# Reading an Antibody Interface on a PepSY Domain, One Mutation at a Time

The target is a PepSY domain-containing protein from Pasteurella atlantica, and the binder is an antibody Fv. Every structure and every binding effect here is computed; none is measured.

Target sequence: MEEGDLAGSIKVVEKFSTEKAMLNRIWNLKEVQASNQYVVNKSNGKRKLKLLISKSPSKKENTDYCIKVVEDNGTNYVTHYNFVIYPESGKIMYLDVITGEEIELTDWRKSQDQ

Starting design, heavy chain then light chain: VH: EVQLVESGGGLVQPGGSLRLSCAASGFDIDDYSMHWVRQAPGKGLEWVASILAGRSAKSYADSVKGRFTISADTSKNTAYLQMNSLRAEDTAVYYCARALQPRRQTGSGGGLAYWGQGTLVTVSS VL: DIQMTQSPSSLSASVGDRVTITCRASQSIGNYLAWYQQKPGKAPKLLIYSADKLQSGVPSRFSGSRSGTDFTLTISSLQPEDFATYYCQQGRFKPITFGQGTKVEIK

In silico complex, binder last:
């Protein structure tokens, strides 16, 4: 059941607005904003972070998305962060490519503060 | 039973290319991170690249960025390492390895539980 | 990058000895530490994961422990088949890094 008032959210083009909403949520993470500012400063405004979104290529029934936070250095994308977002629950997980772990955002943040 | 079989190594001149394959059986590579780790003759272990195919996510050691590409074909349950612009210092036995735990397991701290027997890459004039 | 400093670089010991190998991380890596055994001509074999958890099929004479950024692999009673080089590996941060290895030889 959707949260909110009588109709919940009315989503005429739900697919596209959902992806834009997910991108906005990732962009507005404090870590992403800070990294973007660092990249902008380091490059004297010539570079900034970008987001790449993809639907999981799995055989699974559930829909989830990987969002990569990258820096375009003119020849390659340098990945700063990988996140997974589950649109049904709205949950954001940090994805550790090395271990394959999906880490709760709050737990990941605690590890960054140490 | 979990098995990893590397292939594609050989002798190549500097500047040349090779593609290594890692054929996996006994598990779905879509569920685990897969790794290439190399060992130069008489030297220690060096991580090269990782892929989490189920998330289309990749990571590389600085020494190989821009020259090597890790990829996977999940329909063939096989990971690959495309090596371009090879240098003498790339000479090593290349191992394919799988993480201990599946990609959704939180707090594992796991190591690389399964390894192939390696394939030798020699870069020499 | 996280540097993993292993000591000693080599050691000689007799069958039955207690052997201790240490590994120090250059910064906190939590429990994201693994130990491997490698024999000549063979692939590494995972012994310990999560700093202190014994991998399936590994003899109980092997154990791992952590104190802060210092990690220890212990072989409680060395056996002839334990001749090998041992590596620690951190997996908390990219790049994955290994210690330089410790060669264990029989006296």
């Amino acid at each position: 059941m959707e949260e909110g008032d009588l109709a919940g959210s009315i989503k005429v083009v739900e697919k596209f607005s959902t992806e834009k909403a997910m991108l906005n949520r990732i962009w507005n993470l404090k870590e992403v904003q800070a990294s973007n500012q660092y990249v902008v400063n380091k490059s004297n405004g010539k570079r900034k972070l970008k987001l790449l979104i993809s639907k999981s290529p799995s055989k699974k029934e559930n829909t989830d998305y990987c969002i990569k936070v990258v820096e375009d250095n003119g020849t390659n994308y340098v990945t700063h962060y990988n996140f997974v977002i589950y649109p049904e629950s709205g949950k954001i997980m940090y994805l550790d490519v090395i271990t394959g772990e999906e880490i709760e955002l709050t737990d990941w943040r605690k590890s960054q503060d140490q | 039973e979990v098995q990893l079989v590397e292939s594609g190594g050989g002798l190549v001149q500097p500047g040349g290319s090779l593609r290594l394959s890692c054929a996996a059986s006994g598990f779905d590579i879509d569920d685990y991170s897969m790794h290439w780790v190399r060992q130069a003759p008489g030297k220690g272990l060096e991580w090269v690249a990782s892929i989490l195919a189920g998330r289309s996510a990749k990571s590389y050691a600085d020494s190989v960025k821009g020259r090597f590409t890790i990829s996977a074909d999940t329909s063939k349950n096989t990971a690959y390492l495309q090596m371009n612009s090879l240098r003498a210092e790339d000479t090593a036995v290349y191992y394919c390895a799988r993480a201990l735990q599946p990609r959704r397991q939180t707090g594992s701290g796991g190591g690389l539980a399964y390894w192939g027997q390696g394939t030798l890459v020699t870069v020499s004039s | 990058d996280i540097q993993m400093t292993q000591s000693p670089s080599s050691l000689s010991a007799s069958v039955g000895d207690r052997v201790t190998i240490t590994c120090r991380a250059s910064q906190s890596i939590g429990n994201y530490l693994a130990w491997y055994q490698q024999k000549p001509g063979k692939a590494p074999k995972l012994l310990i994961y999560s700093a202190d958890k014994l991998q399936s099929g590994v003899p109980s004479r092997f154990s791992g422990s952590r104190s802060g950024t210092d990690f220890t692999l212990t072989i409680s009673s060395l056996q002839p088949e334990d001749f090998a080089t041992y590596y620690c590996q951190q997996g908390r941060f990219k790049p994955i890094t290994f210690g330089q290895g410790t060669k264990v030889e029989i006296k």

Residues are numbered sequentially along each chain. The starting design, our first parent, has no reliable predicted placement on the target, so its contacts cannot be named.

## 1. Heavy-chain G54Y

How would heavy-chain G54Y, in CDR-H2, change the interaction with the target? It is predicted to weaken it, so the parent stays. The mutation swaps the smallest residue for a large aromatic one. Neither version has a dependable placement, so contacts cannot explain the loss.

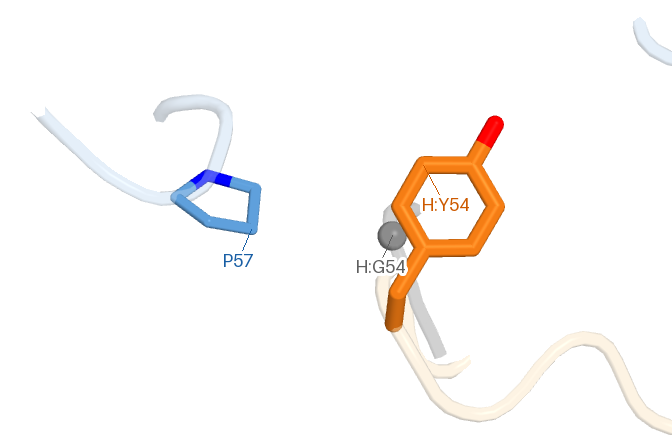
Heavy-chain G54Y, with the old residue in gray, the new one in orange and target residue P57 in blue. Dashes in these pictures mark polar contacts in a single prediction; the text follows the consensus of the predictions, so the two can differ.

## 2. Heavy-chain L112M

Does heavy-chain L112M, in CDR-H3, leave binding intact? Yes, and it is predicted to improve it by a large margin, so this mutant becomes the parent. Both side chains are greasy, and M112 makes no lasting contact with the target. The complex now has a usable predicted placement, but nothing M112 touches explains why.

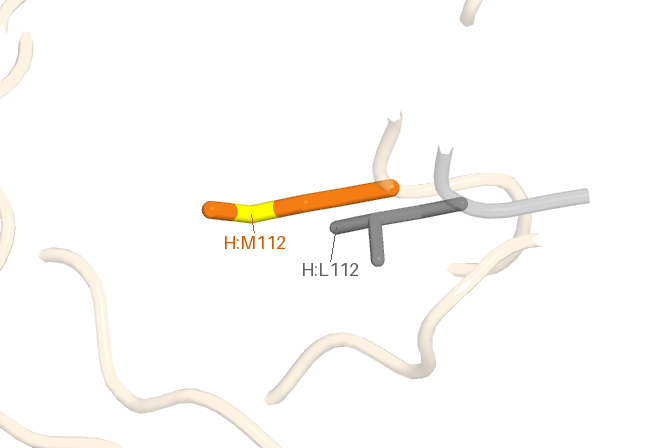
Heavy-chain L112M, with no target residue close enough to be drawn.

## 3. Heavy-chain D30N

I'd be very thankful if you could tell me whether the heavy-chain D30N variant loses or gains affinity relative to the parent. It is predicted to lose affinity, and the parent is kept. In CDR-H1, D30 hydrogen-bonds to target S58 and rests against it; N30 only grazes target P57. Nearby, heavy-chain D28 and D31 lose their salt bridges with target K60, and heavy-chain R103 loses its hydrogen bond to S58. A likely reason is that the mutation removes a negative charge close to a target lysine.

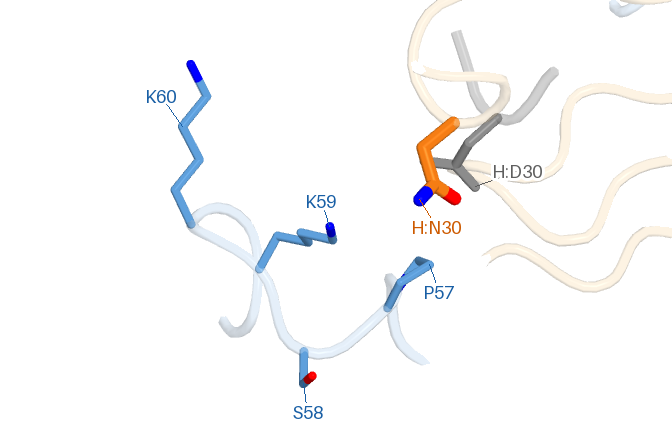
Heavy-chain D30N beside target residues P57, S58, K59 and K60.

## 4. Heavy-chain S33G

Gain, loss or no change from heavy-chain S33G? A loss, and a large one by prediction, so the parent stands. The S33 side chain, in CDR-H1, hydrogen-bonds to the backbone of target V97, I98 and G100. Glycine has no side chain to do this, which probably matters: the mutant has no trustworthy placement at all.

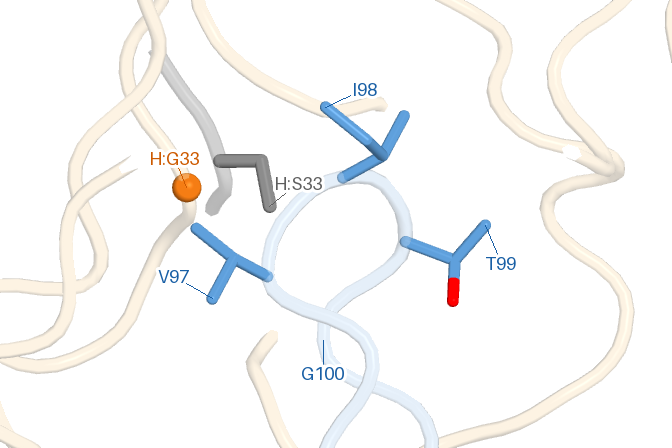
Heavy-chain S33G beside target residues V97, I98, T99 and G100.

## 5. Heavy-chain R104L

Tell me if heavy-chain R104L compromises binding. Yes, binding is predicted to be badly compromised, and the parent remains. In CDR-H3, R104 forms salt bridges with target E61 and E102, lies against both, hydrogen-bonds to target Y86 and pairs backbone to backbone with target G100. Leucine carries no charge to answer the two glutamates, the likely reason that no dependable placement survives.

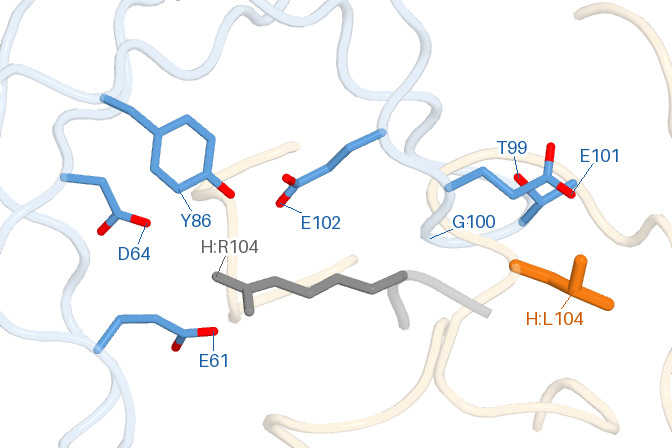
Heavy-chain R104L, laid onto the earlier design's pose, with target residues E61, D64, Y86, T99, G100, E101 and E102.

## 6. Light-chain G91Q

How would light-chain G91Q, in CDR-L3, change the interaction with the target? It is predicted to weaken it greatly, so the mutation is dropped. G91 has only slight contact with target I98 and T99, and the mutant has no reliable placement. Perhaps glutamine is simply too large for a spot where glycine fits.

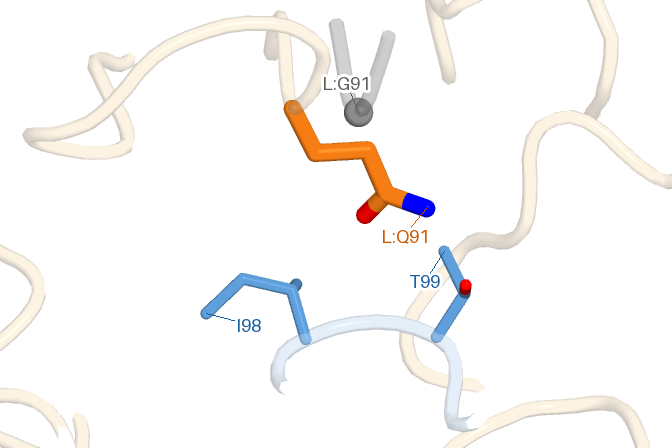
Light-chain G91Q beside target residues I98 and T99.

## 7. Heavy-chain I51K

Does heavy-chain I51K leave binding intact? No, it is predicted to impair binding severely, and the parent holds its place. I51, in CDR-H2, lightly brushes target V97. The mutation puts a charged side chain where a greasy one faces a greasy neighbor, a plausible reason for the mutant's lack of a credible placement.

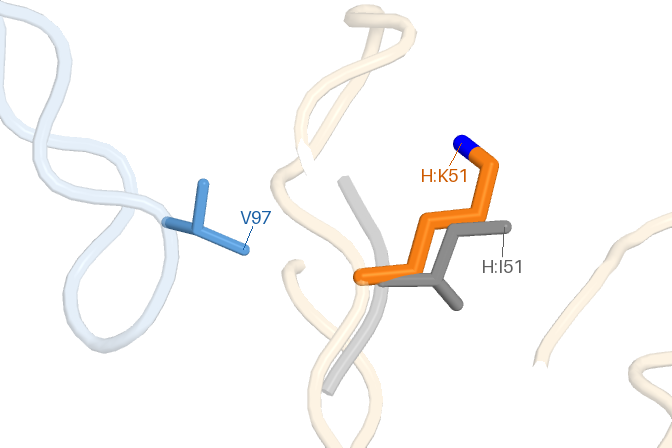
Heavy-chain I51K, laid onto the earlier design's pose, with target residue V97.

## 8. Heavy-chain Q105L

I'd be very thankful if you could tell me whether the heavy-chain Q105L variant loses or gains affinity relative to the parent. It is predicted to lose affinity, so the parent carries on. In CDR-H3, Q105 and L105 alike make only faint contact with target E101. Elsewhere, light-chain K94 no longer rests on target I98. These small differences do not clearly account for the loss.

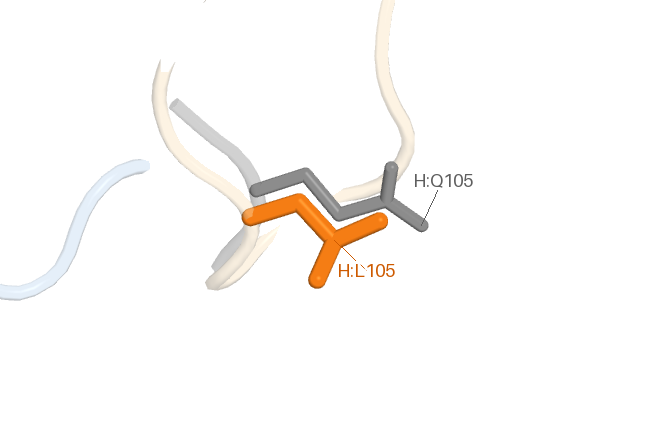
Heavy-chain Q105L, with no target residue close enough to be drawn.

## 9. Heavy-chain S59N

Gain, loss or no change from heavy-chain S59N? A large predicted loss, and the parent is retained. In CDR-H2, S59 nestles against target V97, whereas the N59 side chain hydrogen-bonds to V97's backbone. Yet the whole binder shifts. Heavy-chain S33 loses its hydrogen bonds to the backbone of V97 and G100, and heavy-chain W47 leaves target I98. New contacts appear, including a hydrogen bond from heavy-chain S108 to target E101, but they apparently do not compensate. The bulkier side chain may be what displaces the binder.

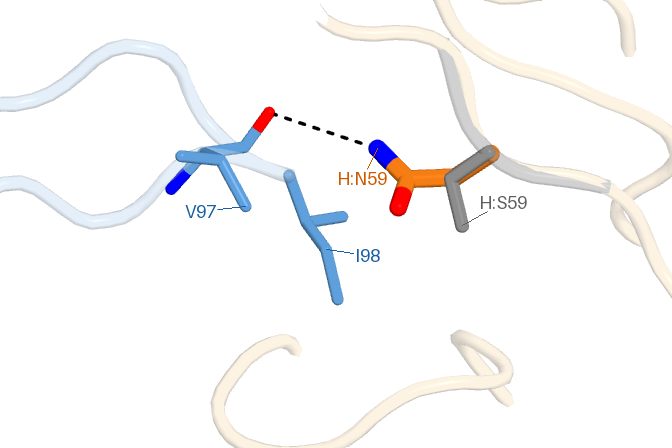
Heavy-chain S59N, the old binder laid onto the new pose, with target residues V97 and I98.

## 10. Heavy-chain S56D

Tell me if heavy-chain S56D compromises binding. It doesn't; it is predicted to strengthen it greatly, and the mutant becomes the parent. In CDR-H2, residue 56 keeps its backbone hydrogen bond to target K68, and D56 also settles against target P57. The gain comes despite losing heavy-chain R104's hydrogen bond to Y86 and light-chain K94's contact with I98. A negative charge near a target lysine is the likely benefit.

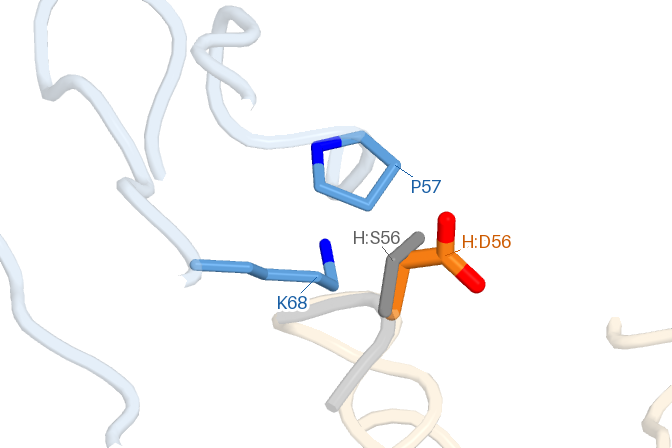
Heavy-chain S56D beside target residues P57 and K68.

## 11. Light-chain K94R

How would light-chain K94R, in CDR-L3, change the interaction with the target? It likely wouldn't change it, according to the prediction, and the parent is kept. K94 just skims target T79, while the R94 side chain hydrogen-bonds to the backbone of target H80 and lies on I98. The added contacts bring no predicted gain; the positive charge is the same either way.

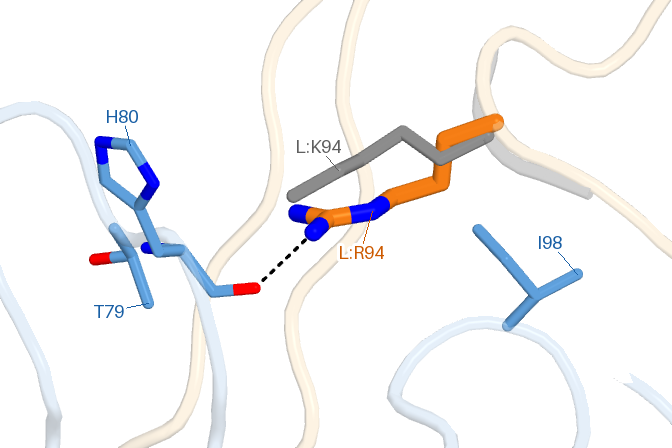
Light-chain K94R beside target residues T79, H80 and I98.

## 12. Light-chain F93L + P95S

Does light-chain F93L + P95S, a double mutation in CDR-L3, leave binding intact? Yes, and it is predicted to improve it, so both mutations are carried forward. F93 only skirts target S111 and Q112. L93 rests on target Y94, and its backbone hydrogen-bonds to D96 and to the backbone of V97. P95 has no lasting contact, and S95 slightly touches I98. Light-chain S28 also reaches target Q114, and the K94 side chain bonds to H80's backbone. The smaller residue at 93 may allow the closer fit, but the two mutations are not tested apart.

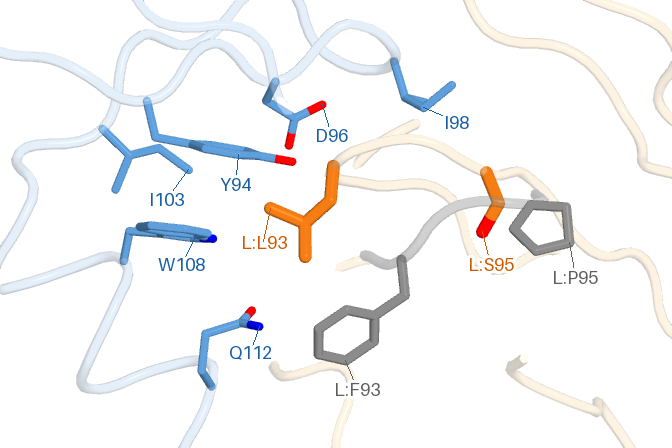
Light-chain F93L + P95S, the old binder laid onto the new pose, with target residues Y94, D96, I98, I103, W108 and Q112.

## 13. Heavy-chain R103F + light-chain K94L

I'd be very thankful if you could tell me whether the heavy-chain R103F + light-chain K94L variant loses or gains affinity relative to the parent. It is predicted to lose a great deal, so the parent stays. In CDR-H3, R103 hydrogen-bonds to target S58, forms a salt bridge with E61 and lies on G100; F103 keeps only G100. In CDR-L3, L94 gives up the hydrogen bond to H80's backbone for glancing contacts. Heavy-chain D28 and D30 also lose their bonds to K60 and S58. Removing two positive charges probably hurts, though each mutation's share is unknown.

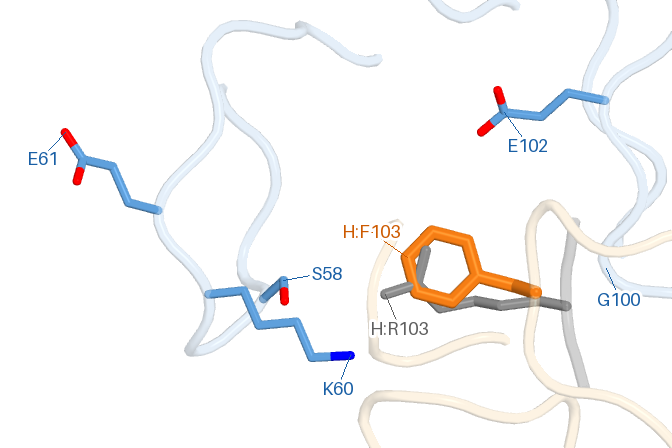
Heavy-chain R103F beside target residues S58, K60, E61, G100 and E102.

## 14. Light-chain R92M

Gain, loss or no change from light-chain R92M? No change is predicted, and the parent is kept. In CDR-L3, R92 merely brushes target D96, I98, T99 and S111, and M92 does much the same without S111. R92 forms no salt bridge here, so its charge is probably dispensable.

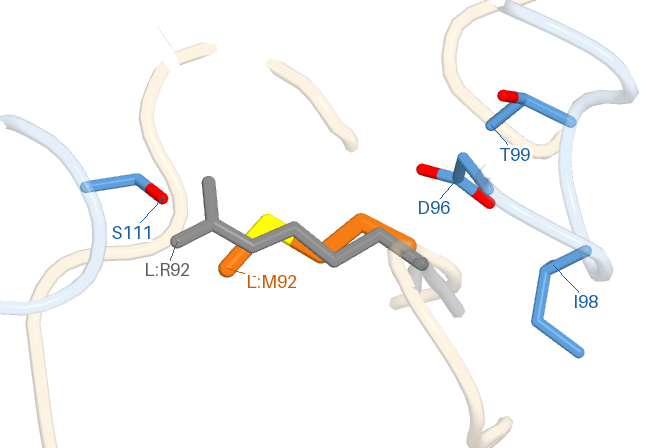
Light-chain R92M beside target residues D96, I98, T99 and S111.

## 15. Heavy-chain R104K + Q105K

Tell me if heavy-chain R104K + Q105K compromises binding. No, binding is predicted to stay intact, but without a gain, so the parent remains. In CDR-H3, K104 keeps the salt bridge with target E61 and the backbone pairing with G100, but not the salt bridge with E102. K105, like Q105, hardly meets E101. Preserving the positive charge at 104 likely explains the tolerance.

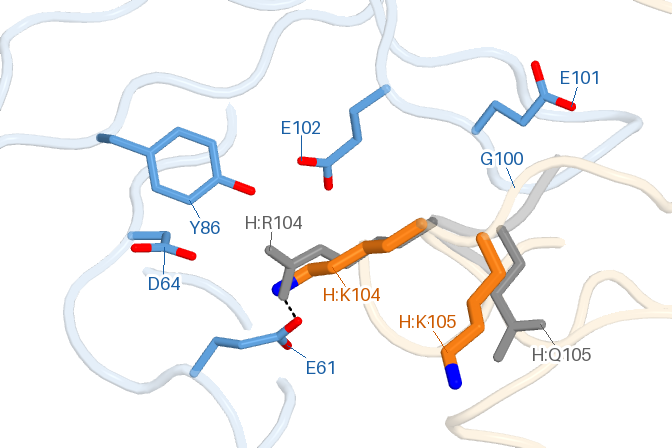
Heavy-chain R104K + Q105K beside target residues E61, D64, Y86, G100, E101 and E102.

## What this target wants from a binder

The overall best design carries heavy-chain L112M and S56D with light-chain F93L and P95S, and is predicted to bind far better than the start.

Final design, heavy chain then light chain: VH: EVQLVESGGGLVQPGGSLRLSCAASGFDIDDYSMHWVRQAPGKGLEWVASILAGRDAKSYADSVKGRFTISADTSKNTAYLQMNSLRAEDTAVYYCARALQPRRQTGSGGGMAYWGQGTLVTVSS VL: DIQMTQSPSSLSASVGDRVTITCRASQSIGNYLAWYQQKPGKAPKLLIYSADKLQSGVPSRFSGSRSGTDFTLTISSLQPEDFATYYCQQGRLKSITFGQGTKVEIK

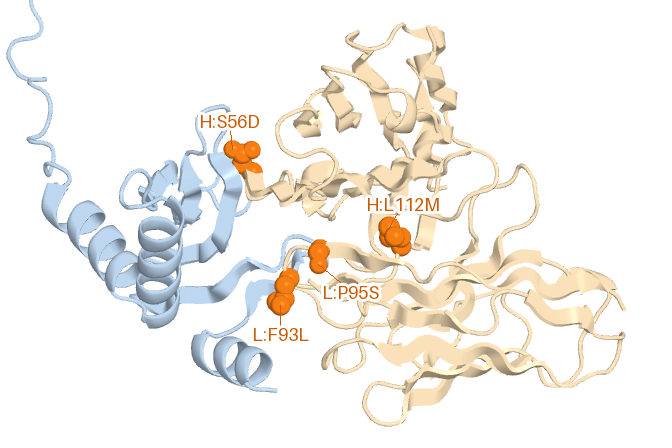
The whole final complex, target in pale blue and binder in pale orange, with the side chains that differ from the start as orange spheres.

The predictions favor matching charge with opposite charge. Around target K60 and K68, they favor acidic heavy-chain residues: D28, D30 and D31 in CDR-H1, and D56, which forms a salt bridge with K68 in the final model. Facing target E61 and E102, heavy-chain 104 wants a positive side chain; arginine and lysine both serve, leucine does not. R103 also meets E61, though its replacement was tried only alongside K94L. Heavy-chain R55, never varied, bridges D64 and E102 and looks worth keeping.

Along target V97 to G100, the predictions favor a close, compact fit: serine at heavy-chain 33 and 59, isoleucine at 51 and glycine at light-chain 91. Avoid deleting the S33 side chain, adding bulk at 59 or 91, or placing a lysine at 51. Leucine at light-chain 93 comes with serine at 95, so they are best kept together. Light-chain 92 and 94 tolerate the single swaps tried, to methionine and arginine respectively. Methionine at heavy-chain 112 is favored for reasons the contacts do not show. Finally, a new hydrogen bond is no guarantee of a gain, as S59N and K94R both suggest.